Tuning an antibody against a DUF2508 family protein

Our target was a small DUF2508 family protein from Heyndrickxia. The site lay mainly along a helix of mixed charged and hydrophobic residues, together with a stretch near the C-terminus.

The target sequence: MFSKKQKLRKEYDALLLDLVTEVKNEWARQNAIQNMSFEFNEELYYRTKITEAKYVFLFREVKKRKISLH

The starting antibody Fv: VH: QVQLVQSGAEVKKPGASVKVSCKASGYTTTGSPTHWVRQAPGQGLEWMGRIYPLYGYIKYAPRLQDRVTMTRDTSTSTVYMELSSLRSEDTAVYYCARIEYLDDYSRIVWGQGTTVTVSS VL: DVVMTQSPLSLPVTLGQPASISCKSSQSVVDVLGETMLNWFQQRPGQSPRRLIYKVSNRDSGVPDRFSGSGSGTDFTLKISRVEAEDVGVYYCMQSAQTTYTFGQGTRLEIK

Backbone model:
């Protein structure tokens, strides 16, 4: 019983970690594009802020769950 | 214990497609990702991508993303890897692998490998 | 992509002697949680790969203690304290810190 619940939690943790890593990479890529841009791009600015908010939320969830995967 | 059994060897012509299956037997959960790794004759290992069978979340290796498709059938505990527009350089042994999570560690379970030969 | 570079690519060793394999990454292999996701795999002739070491220095279940991993930053090492006949095979480092994984080119260990 404990082992099954722990395995299910770890499997969801693995997906969550994968997702937060993907969002972090997207946010970094968006920032790199903005830093190379001479002109302000409003659509990219808002997309970057949305991606940032997603990352902050997901990273907080990851830290709360104290994920330890191998 | 989870065991992974792959479909049999394939011989294909250039330009064709191949679809390799990887069936999990024994106890398994659908939350763990299944990875695909290939190895050309005399060459090293190349990671092709992974699929999480529960939601069908997939990440492909960038070099292959235009030609590889991963799918699953949860009713049969089977995942599939399909590679299209085959070239001779795609000749390889194709492995599936799953992570089995335990309390304090994890273990990787590998399929037996599927040989795909692409020849004129 | 993170490029993983191994040396040497061929490693002949006398039975009972130590062996050492180097792996260098082209960039950081630290994940979002601050864990260094550097792994070592072994592939014996005619077999599927198996993981030996995860997170730089942790032995996987059933891996003999003559295998050890070390390193930091971008430089990593797999050591075998006393090579046995069953250690013949190809050894790969692999990073799993990003959403895409990459292997080193492999080091073939042979007994002289």
């Amino acid at each position: 019983m404990f082992s099954k619940k722990q395995k299910l939690r770890k499997e969801y943790d693995a997906l969550l970690l994968d997702l937060v890593t993907e969002v972090k990479n997207e946010w970094a890529r968006q920032n790199a594009i903005q830093n190379m841009s001479f002109e302000f791009n409003e659509e990219l600015y808002y997309r970057t802020k949305i991606t940032e908010a997603k990352y902050v939320f997901l990273f907080r969830e990851v830290k709360k769950r104290k994920i330890s995967l191998h | 214990q989870v065991q992974l059994v792959q479909s049999g060897a394939e011989v294909k012509k250039p330009g064709a497609s191949v679809k390799v299956s990887c069936k999990a037997s024994g106890y398994t959960t659908t939350g763990s990702p299944t990875h695909w790794v290939r190895q050309a004759p005399g060459q090293g290992l190349e990671w092709m991508g992974r699929i999480y069978p529960l939601y069908g979340y997939i990440k492909y290796a960038p070099r292959l993303q235009d030609r590889v498709t991963m799918t699953r059938d949860t009713s049969t505990s089977t995942v599939y890897m399909e590679l299209s527009s085959l070239r001779s350089e795609d000749t390889a042994v194709y492995y599936c692998a799953r992570i089995e999570y335990l309390d304090d560690y994890s273990r990787i379970v590998w399929g037996q490998g599927t040989t795909v030969t692409v020849s004129s | 992509d993170v490029v993983m570079t191994q040396s040497p690519l061929s490693l002949p060793v006398t039975l009972g002697q130590p062996a050492s394999i180097s792996c260098k990454s082209s960039q950081s292999v630290v994940d979002v949680l601050g864990e260094t996701m550097l792994n070592w795999f072994q592939q014996r002739p005619g077999q599927s790969p198996r993981r030996l070491i995860y997170k730089v220095s942790n032995r996987d279940s059933g891996v003999p203690d003559r295998f050890s991993g070390s390193g930091s930053g971008t430089d990593f090492t797999l050591k075998i304290s006393r090579v046995e006949a069953e250690d013949v095979g190809v050894y790969y480092c692999m990073q799993s810190a990003q959403t895409t994984y990459t292997f080193g080119q492999g080091t073939r260990l042979e007994i002289k």

The prefixes H: and L: mark the antibody's heavy and light chains, each numbered sequentially, and residues without a prefix belong to the target. Every structure and every effect on binding was computed, and none was measured.

The first design combined H:glycine 31 to alanine, H:leucine 54 to isoleucine and L:threonine 99 to valine, and it came out behind the start in the prediction. Originally, H:Gly31 grazed Glu11, H:Leu54 rested on Tyr12, and L:Thr99 hydrogen-bonded to Glu22. Valine lacks the hydroxyl for that bond, a possible cost, but the variant could not be placed reliably. The start remained our baseline, the best design so far.

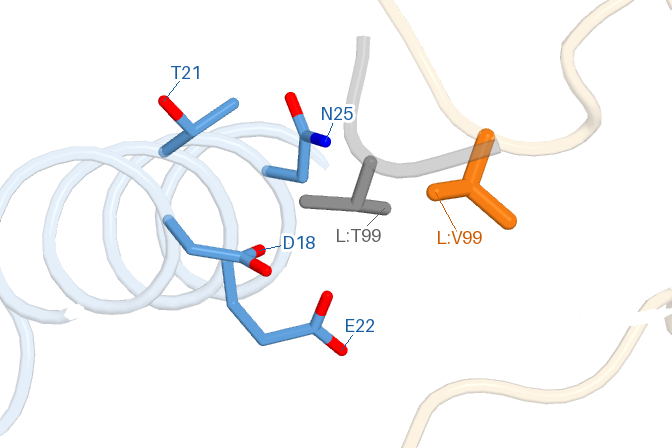
L:threonine 99 to valine near Thr21 and Glu22, with the old side chain gray, the new one orange and target residues blue. The close-ups each come from a single predicted structure, whose polar contacts are dashed; only those that persist from model to model count as bonds in the text.

Next came H:threonine 29 to asparagine, L:valine 32 to serine and L:leucine 33 to alanine, a large predicted loss. H:Thr29 had hydrogen-bonded to Glu11, L:Val32 had touched Thr21, and L:Leu33 had nestled among Leu17, Val62 and Ile67. No dependable pose emerged, though stripping hydrophobic surface from the light chain plausibly contributed.

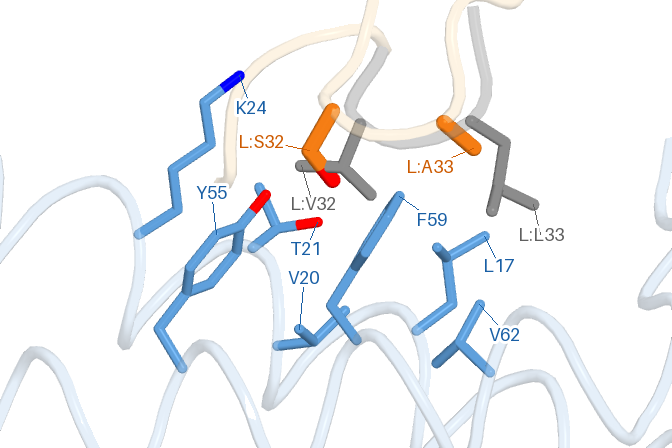
L:leucine 33 to alanine and L:valine 32 to serine, overlaid on the earlier pose near Leu17, Thr21 and Val62.

A single mutation, H:tyrosine 101 to aspartate, came out ahead in the prediction and became the baseline. The ring had lain against Lys10, Glu11, Ala14 and Leu69, whereas aspartate met His70. The antibody shifted, bringing H:Thr30 onto Phe2 and H:Leu54 onto Lys7, while H:Tyr52 lost its hydrogen bonds. The benefit may have come from this repositioning more than from the aspartate's own contact.

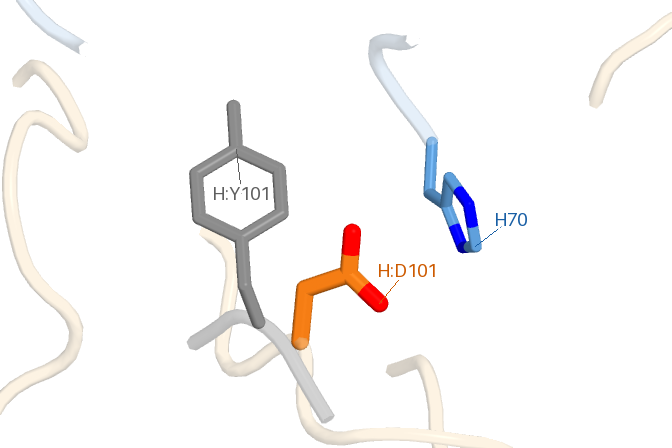
H:tyrosine 101 to aspartate beside His70, with the old binder overlaid on the new pose.

Pairing H:threonine 30 to valine with L:alanine 97 to threonine was predicted to be harmful. H:Thr30 had leaned on Phe2, and L:Ala97 had only brushed Thr21. Without a trustworthy new pose, the cause stayed unclear.

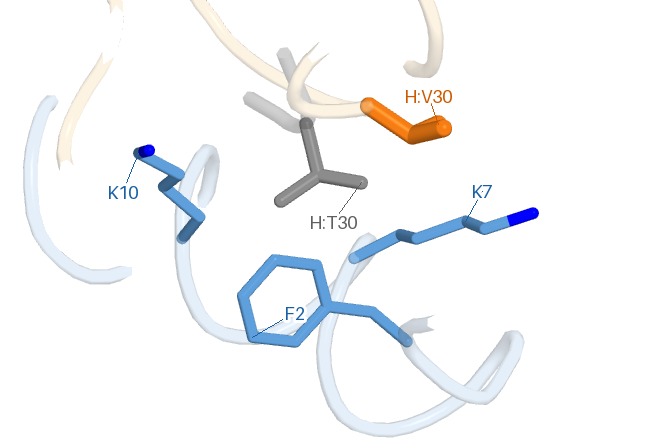
H:threonine 30 to valine near Phe2, Lys7 and Lys10.

H:proline 53 to histidine, H:tyrosine 55 to tryptophan and L:threonine 99 to asparagine together gave a predicted loss. Histidine, like proline, hardly reached Glu11, and tryptophan traded Leu8 for Leu15. Asparagine lost the hydrogen bond to Glu22, and the salt bridge from H:Lys59 to Glu22 vanished too. Leaving that carboxylate without these partners may have hurt.

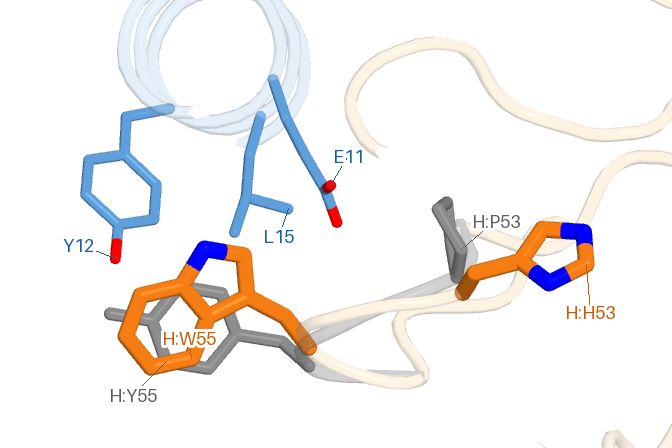
H:tyrosine 55 to tryptophan and H:proline 53 to histidine near Glu11, Tyr12 and Leu15.

Then H:leucine 54 to glutamate was combined with H:aspartate 101 to tyrosine, for a predicted gain and a new baseline. The pose shifted again. The restored tyrosine left His70 for Lys10, Glu11 and Leu69, and H:Thr29 engaged Lys4, Leu8 and Glu11. Where H:Leu54 had met Lys7, Leu8 and Glu11, glutamate made no lasting contact. Yet it was now the only difference from the start, so perhaps this position suited a polar side chain facing water.

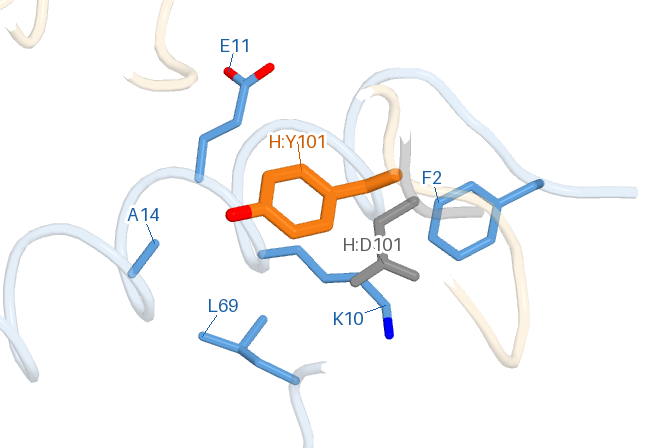
H:aspartate 101 to tyrosine near Lys10, Glu11 and Leu69.

The design with H:threonine 28 to tryptophan, H:aspartate 103 to tyrosine and L:alanine 97 to leucine came out far behind in the prediction. H:Asp103 had touched Phe2 and bonded through its backbone to Lys10, while the other two sat at the fringe. All three side chains grew, so crowding was possible, but there was no reliable pose to check.

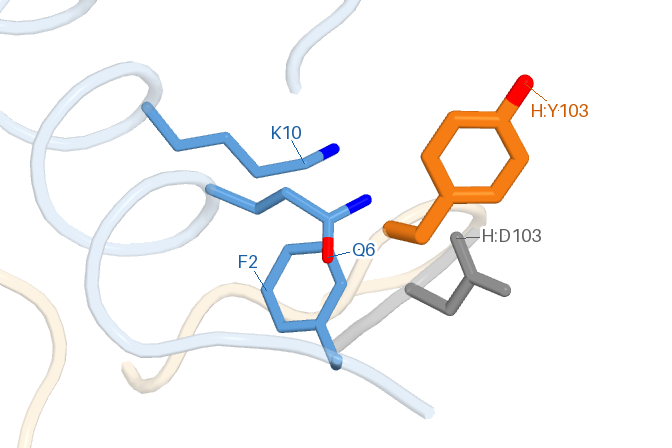
H:aspartate 103 to tyrosine, overlaid on the earlier pose near Phe2, Gln6 and Lys10.

H:threonine 28 to aspartate, H:glycine 31 to alanine and H:tyrosine 57 to lysine were predicted to be very harmful together. H:Thr28 had skimmed Lys4 and Lys7, the H:Gly31 backbone had bonded to Glu11, and H:Tyr57 had covered Leu15, Asp18 and Leu19. The new placement was uncertain, but a charged, flexible lysine seemed a poor substitute for a ring lying across leucines.

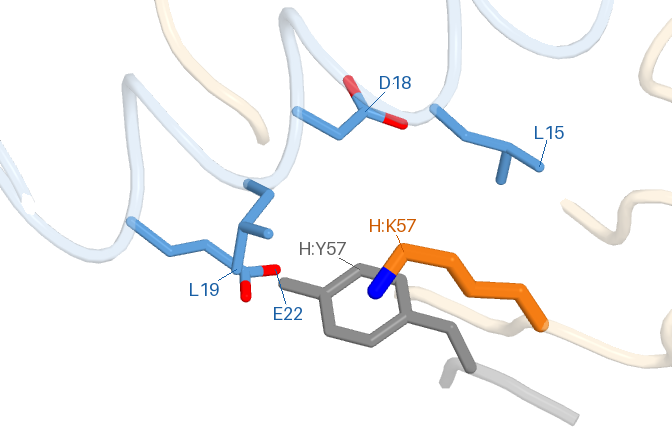
H:tyrosine 57 to lysine near Leu15, Asp18 and Leu19.

On its own, H:leucine 102 to glycine was predicted to be harmless, and the baseline stood. Both residues merely grazed Phe2 and Lys10, so the side chain apparently contributed little. New contacts with Lys7, from H:Thr29 and H:Glu100, brought no clear advantage.

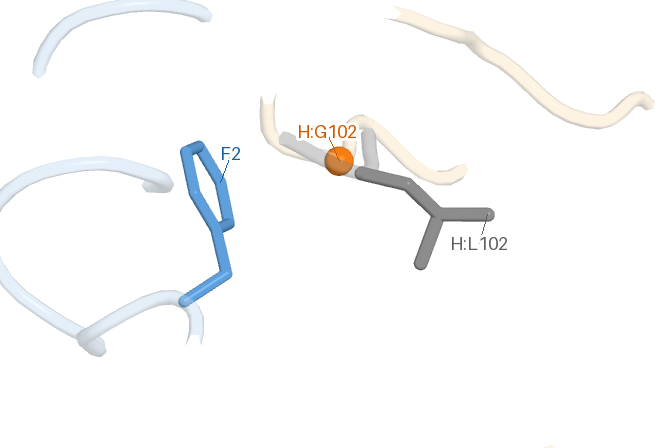
H:leucine 102 to glycine beside Phe2.

H:tyrosine 105 to threonine came out about level in the prediction and was not kept. The tyrosine had no consistent contact, and threonine scarcely reached His70, suggesting that this ring was dispensable to the interface.

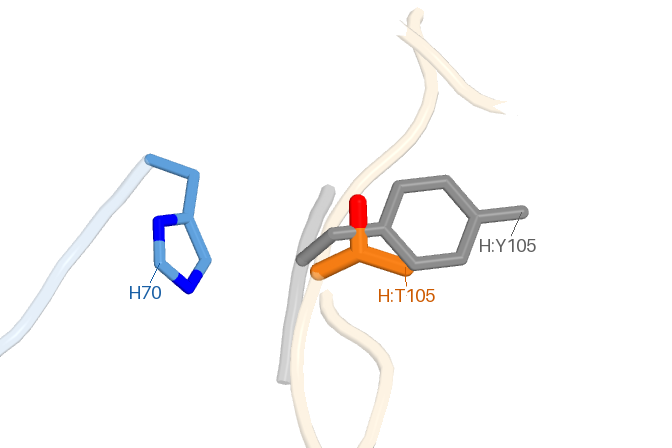
H:tyrosine 105 to threonine beside His70.

Combining H:glutamate 54 to lysine, H:serine 106 to aspartate and L:tyrosine 54 to tryptophan was predicted to be helpful, and all three entered the baseline. Aspartate kept serine's hydrogen bond to the His70 backbone, pressed against that residue, and added a salt bridge to Lys10. Tryptophan, in the framework, lay on His70 as tyrosine had, while H:Lys54 just brushed Leu8. Elsewhere, L:Val32 reached Lys24. The new charge pair offered an appealing explanation, although no design isolated it.

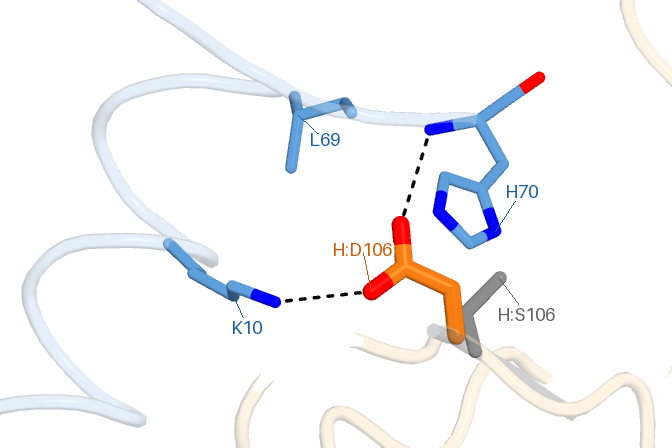
H:serine 106 to aspartate near Lys10, Leu69 and His70.

H:arginine 50 to tyrosine with L:asparagine 39 to leucine brought a large predicted loss. Tyrosine still touched Asp18 but could not replace arginine's salt bridge, and H:Tyr57 lost its contact there as well. The missing charge probably mattered. Neither L:Asn39 nor its replacement held the target, though an effect within the antibody remained possible.

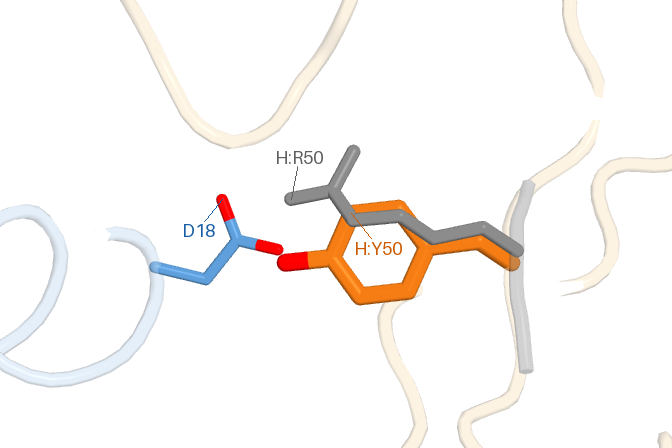
H:arginine 50 to tyrosine beside Asp18.

With L:valine 32 to serine and L:tryptophan 54 to serine, the design fell far behind in the prediction. Valine had fitted against Val20, Thr21 and Lys24, and tryptophan against His70. No convincing pose was found, and small, polar serines presumably could not supply the same packing surface.

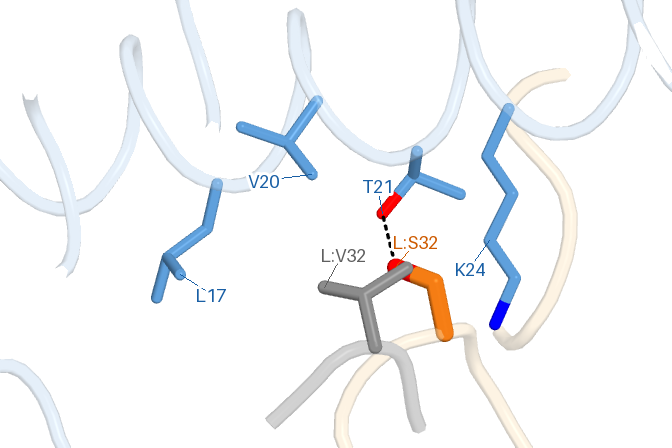
L:valine 32 to serine near Val20, Thr21 and Lys24.

The pair H:tyrosine 52 to tryptophan and H:aspartate 106 to threonine was predicted to be strongly harmful. Tryptophan stayed on Ala14 and Leu15 but lacked tyrosine's hydrogen bonds to Asp18 and the Ala14 backbone. Threonine held His70 but lost the bridge to Lys10. Contacts gained elsewhere apparently could not make up for these polar links.

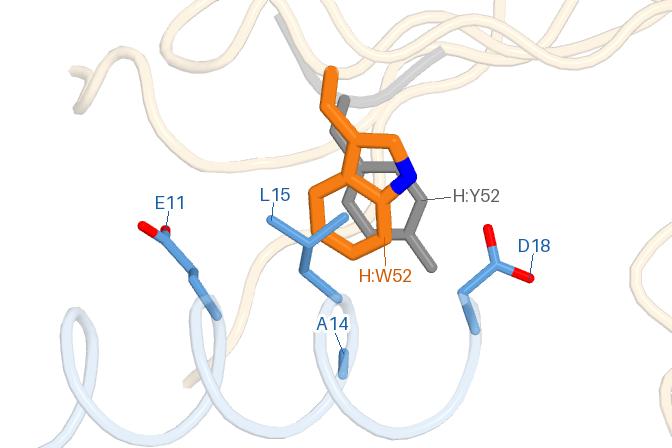
H:tyrosine 52 to tryptophan near Ala14, Leu15 and Asp18.

Another design joined H:glycine 31 to arginine, H:leucine 102 to phenylalanine and L:threonine 99 to tyrosine, giving a large predicted loss. Arginine lay against Leu8 and Glu11 without glycine's backbone hydrogen bond, and phenylalanine added contact with Lys5 and Gln6. Tyrosine gave up threonine's close fit on Thr21 and its bond to Glu22, and H:Tyr57 slipped off Asp18 and Leu19. The added bulk may have disturbed the fit along the helix.

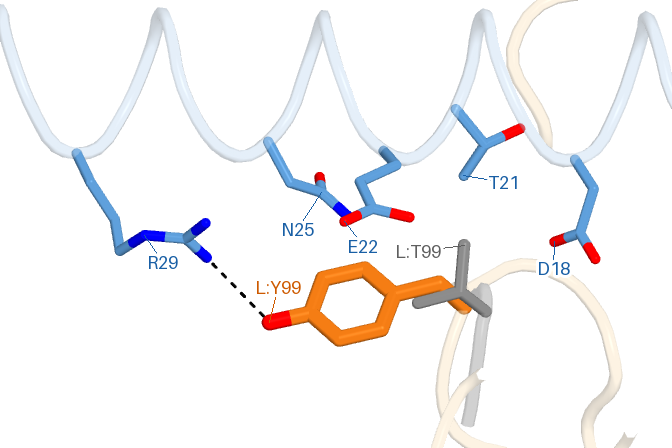
L:threonine 99 to tyrosine near Thr21, Glu22 and Asn25.

The best design overall carried H:leucine 54 to lysine, H:serine 106 to aspartate and L:tyrosine 54 to tryptophan. It came out far ahead of the start in the prediction, with moderate confidence in its modelled interface.

Its sequence: VH: QVQLVQSGAEVKKPGASVKVSCKASGYTTTGSPTHWVRQAPGQGLEWMGRIYPKYGYIKYAPRLQDRVTMTRDTSTSTVYMELSSLRSEDTAVYYCARIEYLDDYDRIVWGQGTTVTVSS VL: DVVMTQSPLSLPVTLGQPASISCKSSQSVVDVLGETMLNWFQQRPGQSPRRLIWKVSNRDSGVPDRFSGSGSGTDFTLKISRVEAEDVGVYYCMQSAQTTYTFGQGTRLEIK

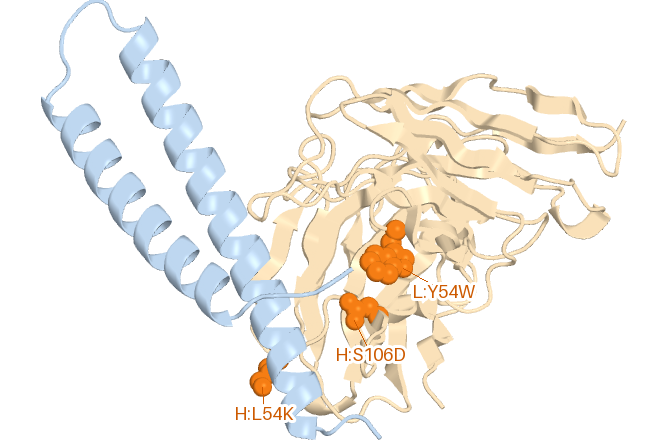
The final complex, with the target pale blue, the antibody pale orange and side chains that differ from the start as orange spheres.

So what did this target want? The predictions favored an opposite charge for several of its charged residues: H:Arg50 for Asp18, H:Lys59 for Glu22 and H:Asp106 for Lys10. They favored compact hydrogen-bonding partners, with H:Thr29 and the H:Gly31 backbone at Glu11, and L:Thr99 at Glu22. Aromatic rings covered the surface, with H:Tyr52, H:Tyr55 and H:Tyr57 around Leu15 and L:Trp54 on His70, while aliphatic L:Val32 and L:Leu33 served the patch formed by Leu17, Val20, Val62 and Ile67.

There was more freedom at H:54, where either charge appeared in an improved design, at H:101, where tyrosine and aspartate went with different poses, and at H:102 and H:105, which tolerated smaller residues. Because every predicted loss involved several mutations, the warnings apply to combinations. The predictions went against designs that shrank the light chain's hydrophobic contacts, removed polar partners of Glu11, Asp18 or Glu22, or added several bulky side chains around the rim.